Q: An arginine sits on a helix of N5-carboxyaminoimidazole ribonucleotide mutase, at a site that also includes a strand. How does a nanobody meet that surface?

The target is: MGSESDRPVMEAASQELDERRIQYEVSVLSAHRAPDQVADYARSAQARGLKVIIAGAGKAAALPGVIAAYTNLPVIGVPIKTSDLGGLDSLLSIVQMPSGVPVACVAINGARNAAILAARILDV

The starting binder is: QVQLVESGGGSVQAGGSLRLSCAASGSTSSIKVMGWFRQAPGKEREGVAALNEYFNSIYYANSVKGRFTVSLDNAKNTVYLQMNSLKPEDTALYYCAASLSSTGPYVKGDGYNYWGQGTQVTVSA

A: Every structure and binding effect here is computed, not measured. That arginine is the target's R48, and the binder's F55, in CDR2, lies against it and the target's L29, D40 and Y41. The binder's N56 and I58 pair backbone to backbone with target strand residues V28 and V26. Each mutant is compared with the parent, the best design so far.

Q: Does G104V+P105N+Y106F bind more tightly or more loosely than the starting binder?

A: Far more tightly, by prediction, so it becomes the parent. In CDR3, N105 rests against the target's R48, where proline had no steady contact, and F106 settles onto the target's E25, which tyrosine only grazed. V104 stays peripheral, while the unchanged V107 now reaches the target's Q23. The loop seems better seated, though no single change can take the credit.

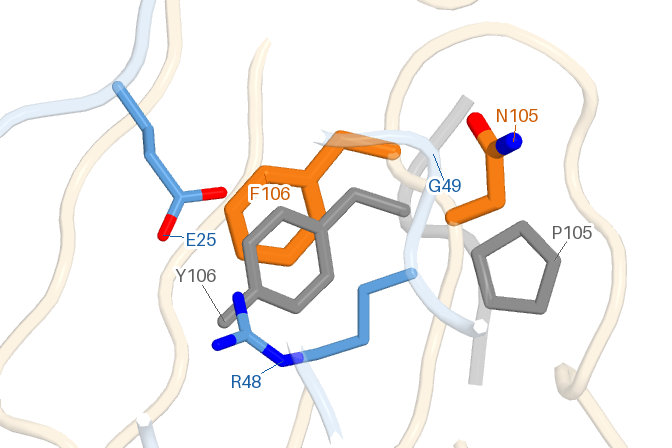
Y106F and P105N are shown with old side chains gray, new ones orange, and target E25, R48 and G49 blue. The close-ups each come from a single predicted structure, whose polar contacts are dashed; the description keeps to bonds found in a majority of the models.

Q: What is the expected outcome of Y54Q+F106Y?

A: Probably much diminished binding. Y54, in CDR2, lies against the target's Q37 and D40 and hydrogen-bonds to D40, whereas glutamine hardly reaches either. Y106 gains a hydrogen bond to the target's E25, but CDR3 loses packing against target S44 and R48.

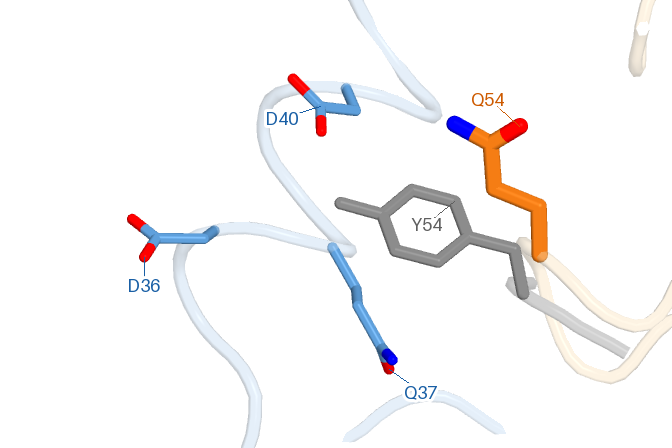
Y54Q is shown beside target D36, Q37 and D40.

Q: With Y54S+S57D, would the complex be more or less stable?

A: Much less stable in the model. S54 keeps no steady contact, and CDR2 position 57 trades its hydrogen bond to the target's S27 for a salt bridge with the target's R21. The binder sits differently, so that bridge is not a simple addition to the old interface.

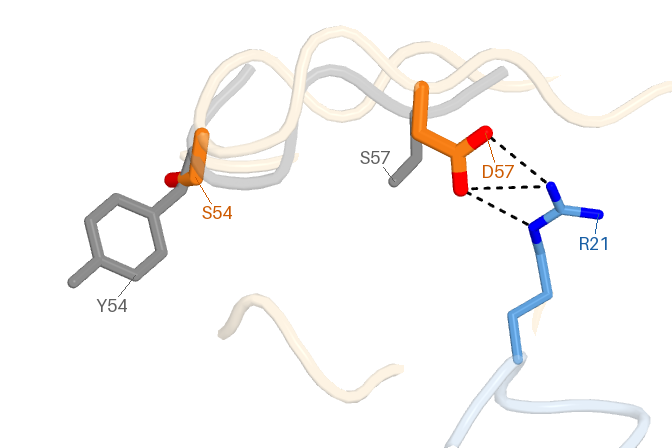
S57D and Y54S are shown in an overlay with target R21.

Q: Suppose Y54K+F106L were present. Would this be a poorer binder?

A: Yes, a poorer one, as predicted. K54 forms a salt bridge with the target's D40 but gives up its neighbor Q37, while L106 still meets the target's E25. Contacts with target R21 and S44 also disappear. Complementary charge apparently cannot cover these losses.

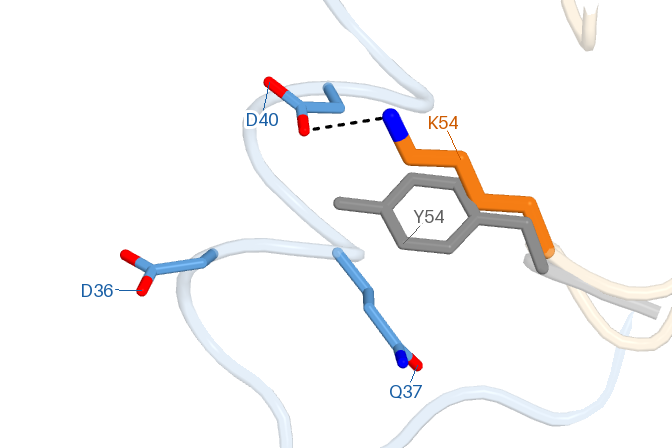
Y54K appears with target D36, Q37 and D40.

Q: Tell me what Y54S+N56D+V107S does to affinity.

A: It sharply lowers predicted affinity. In the parent, these positions touch the target's Q37 and D40, V28, and Q23 respectively. The mutant cannot be placed reliably, so lost packing is only a possible explanation.

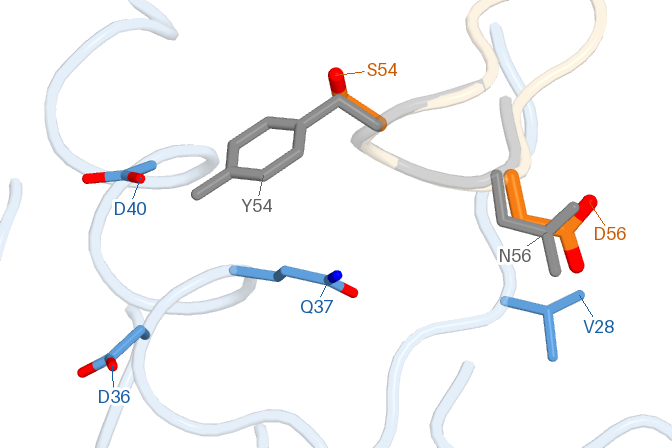
N56D and Y54S appear with target V28, Q37 and D40.

Q: Could N56I+T103S give the binder a tighter hold?

A: No, a far looser hold is expected, with no dependable docking. Isoleucine cannot make the side-chain hydrogen bond that N56 offers the backbone of the target's V28. Serine lacks the methyl group that may help T103, in CDR3, fit against target S44 and R48.

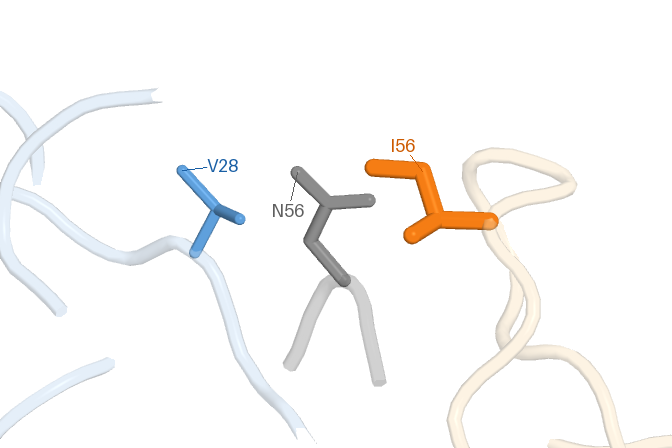
N56I is overlaid on the parent's pose beside target V28.

Q: Does N56G+S57G+S102A bind more tightly or more loosely than the parent?

A: Far more loosely, the prediction says, and its placement is uncertain. The glycines remove side chains that hydrogen-bond to the target's V28 and S27, and may make CDR2 too flexible. S102, in CDR3, only brushes the target's R48 in the parent.

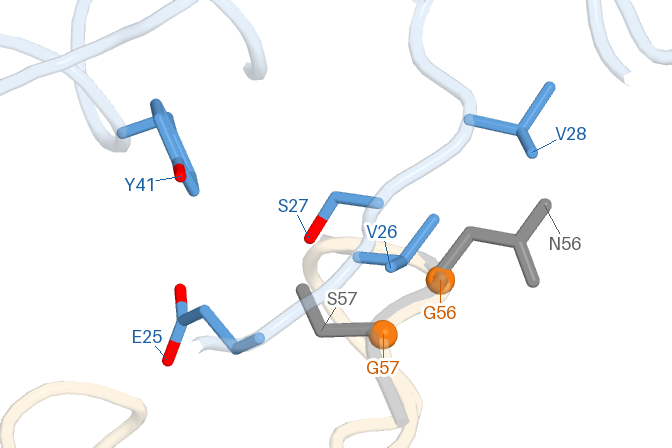
N56G and S57G are drawn with target V26, S27 and V28.

Q: What should I expect from Y54L+S57K+V104G?

A: Probably much weaker binding. The mutant replaces the side chains that hydrogen-bond to the target's D40 and S27, along with a valine that skims the target's R48. No trustworthy arrangement emerges to show which matters most.

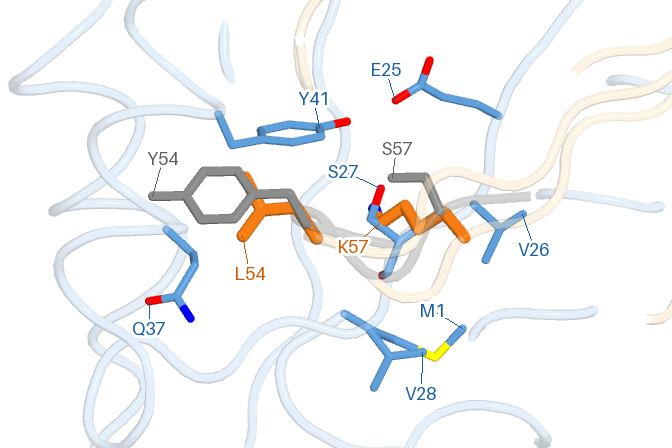
S57K and Y54L are overlaid on the parent's pose near target S27, Q37 and Y41.

Q: If F55M+N105W+F106K went in, would the complex be more or less stable?

A: Far less stable, as computed. The F55 ring that spans the target's L29, D40, Y41 and R48 is gone, as are the CDR3 side chains resting on target R48 and E25. Where their replacements would sit is unresolved.

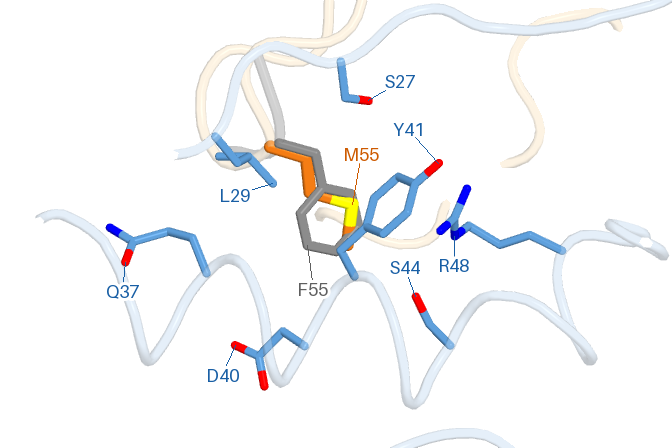
F55M is shown among target L29, D40, Y41 and R48.

Q: Would I58L+S102A make it a poorer binder?

A: No, a better one by prediction, and this mutant becomes the parent. L58 keeps isoleucine's backbone hydrogen bond with the target's V26, and A102, like serine, only grazes the target's R48. The contacts do not explain the gain.

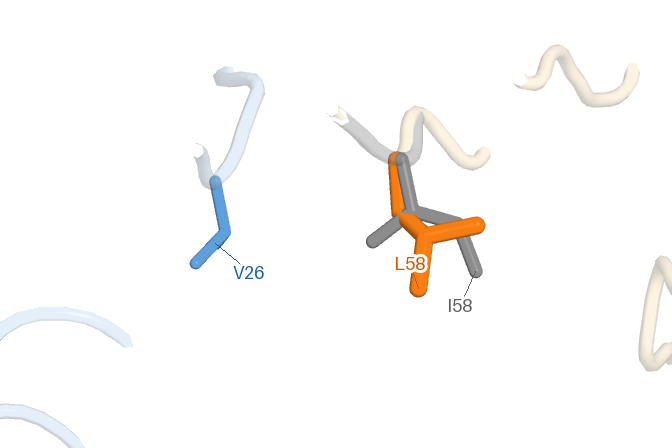
I58L is shown beside target V26.

Q: What does S57K+Y59L do to affinity?

A: It lowers modelled affinity greatly and leaves no reliable placement. In the parent's CDR2, S57 hydrogen-bonds to the target's S27, and Y59 to the target's Q23. Leucine has no hydroxyl to offer, and lysine may be too long for the serine's spot.

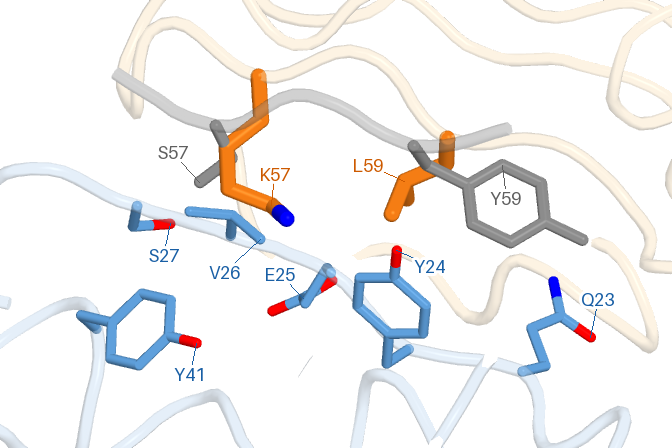
S57K and Y59L appear along target Q23 through S27.

Q: Could Y54L+S57Y+L58F tighten the hold?

A: No, the predicted hold is far looser, with no clear binding geometry. Leucine cannot hydrogen-bond to the target's D40 as Y54 does, and two new rings might crowd the pairing with target V26 and S27.

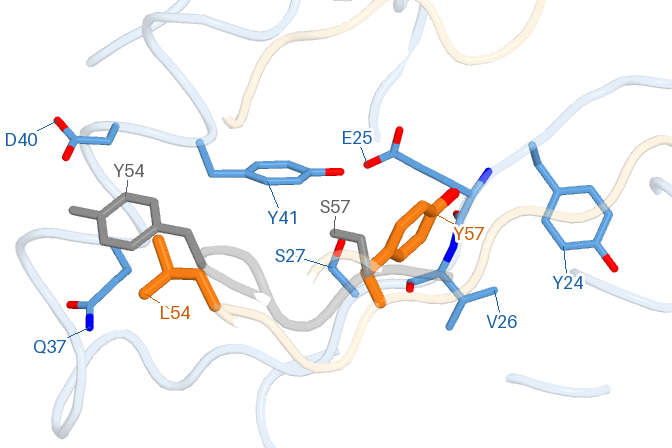
Y54L and S57Y are overlaid on the parent's pose near target S27, Q37 and D40.

Q: Is F55L+T103I+N105S a tighter or a looser binder than the parent?

A: A much looser one in the model. L55 keeps most of phenylalanine's contacts but misses the target's L29. I103 retains the target's S44 while losing R48, which S105 now scarcely reaches. Thinner packing at several points plausibly adds up.

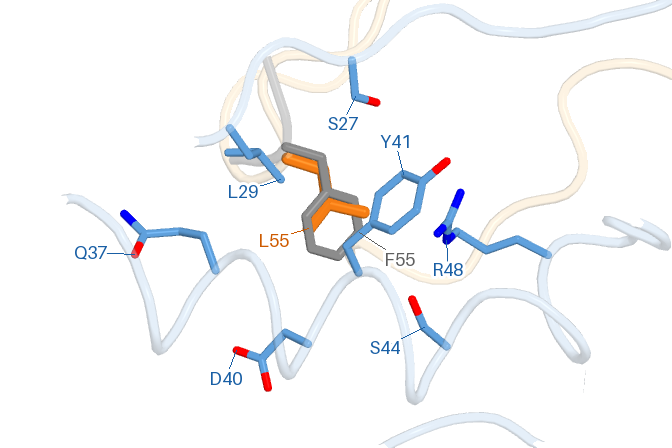
F55L is drawn among target L29, D40, Y41 and R48.

Q: What is the likely outcome of Y54H+F106W?

A: Binding is expected to fall steeply. H54 keeps a hydrogen bond to the target's D40 but loses tyrosine's packing there and on Q37. W106 still lies on the target's E25, and the binder's N62 gains contact with target Q23. The hydrogen bond alone seems insufficient at 54, though tryptophan may carry its own cost.

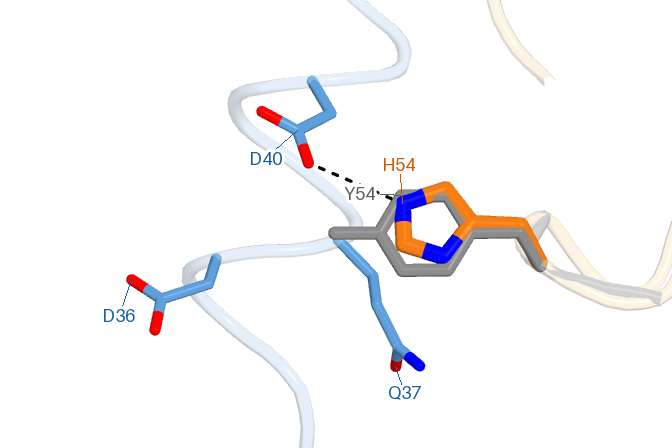
Y54H is shown with target D36, Q37 and D40.

Q: Would Y54E+A102L+V104A leave the complex more or less stable?

A: Much less stable, by prediction. E54 puts a negative charge beside the target's D40, probably repelling it. L102 and A104 make only glancing contacts. The binder's T103 shifts from target S44 to A47, and N105 gains a hydrogen bond to the backbone of target R48, evidently without compensating.

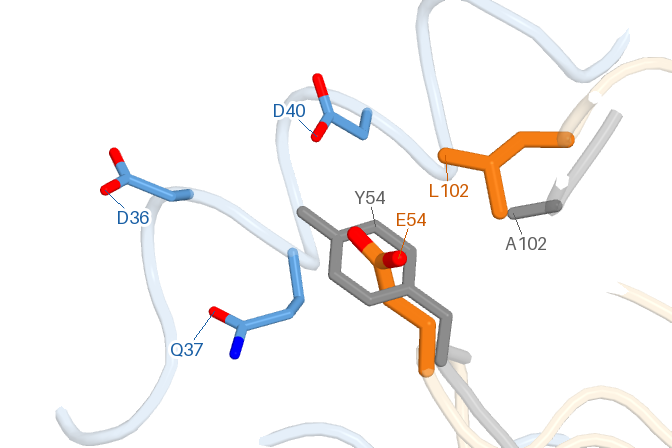
Y54E and A102L are shown with target D36, Q37 and D40.

Q: Suppose it carried Y54H+F106N. Would it bind more poorly?

A: Yes, far more poorly, as modelled. Histidine again keeps the hydrogen bond to the target's D40 without the packing. N106 barely reaches the target's E25, and the binder's S57 loses its hydrogen bond to target S27.

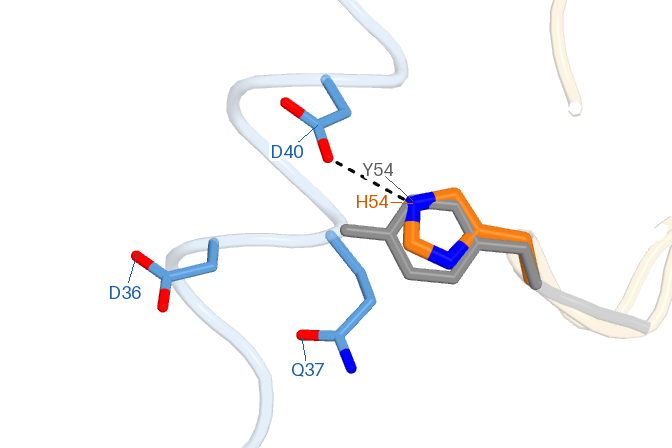
Y54H appears beside target D36, Q37 and D40.

Q: Which design comes out best overall?

A: The one carrying I58L+S102A+G104V+P105N+Y106F, which is predicted to bind far better than the start and has a confidently modelled interface.

Its sequence is: QVQLVESGGGSVQAGGSLRLSCAASGSTSSIKVMGWFRQAPGKEREGVAALNEYFNSLYYANSVKGRFTVSLDNAKNTVYLQMNSLKPEDTALYYCAASLSATVNFVKGDGYNYWGQGTQVTVSA

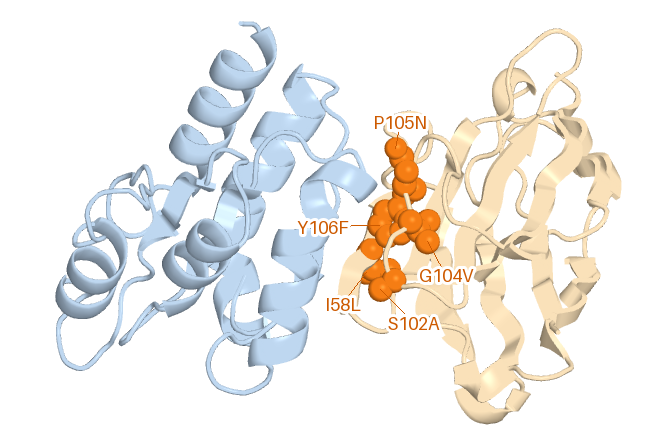
The whole final complex has the target pale blue, the binder pale orange, and side chains that differ from the start as orange spheres.

Q: So what does this target want from a binder?

A: The predictions favor two aromatic residues in CDR2: Y54 to pack on the target's Q37 and D40 while hydrogen-bonding to D40, and F55 to reach across target L29, D40, Y41 and R48. Along the target's V26 to V28, they favor small polar N56 and S57 followed by aliphatic L58, with backbone pairing intact. The binder's Y59, N62 and K65 add polar links to target Q23, R21 and D18 respectively. In CDR3, they favor T103 and N105 against the target's R48, and hydrophobic F106 and V107 on target E25 and Q23.

They disfavor shrinking or charging position 54, removing the ring at 55, putting glycine or bulky residues at 56 and 57, and trading packing for an isolated polar bond. Every mutant combines changes, so each positional preference remains an inference.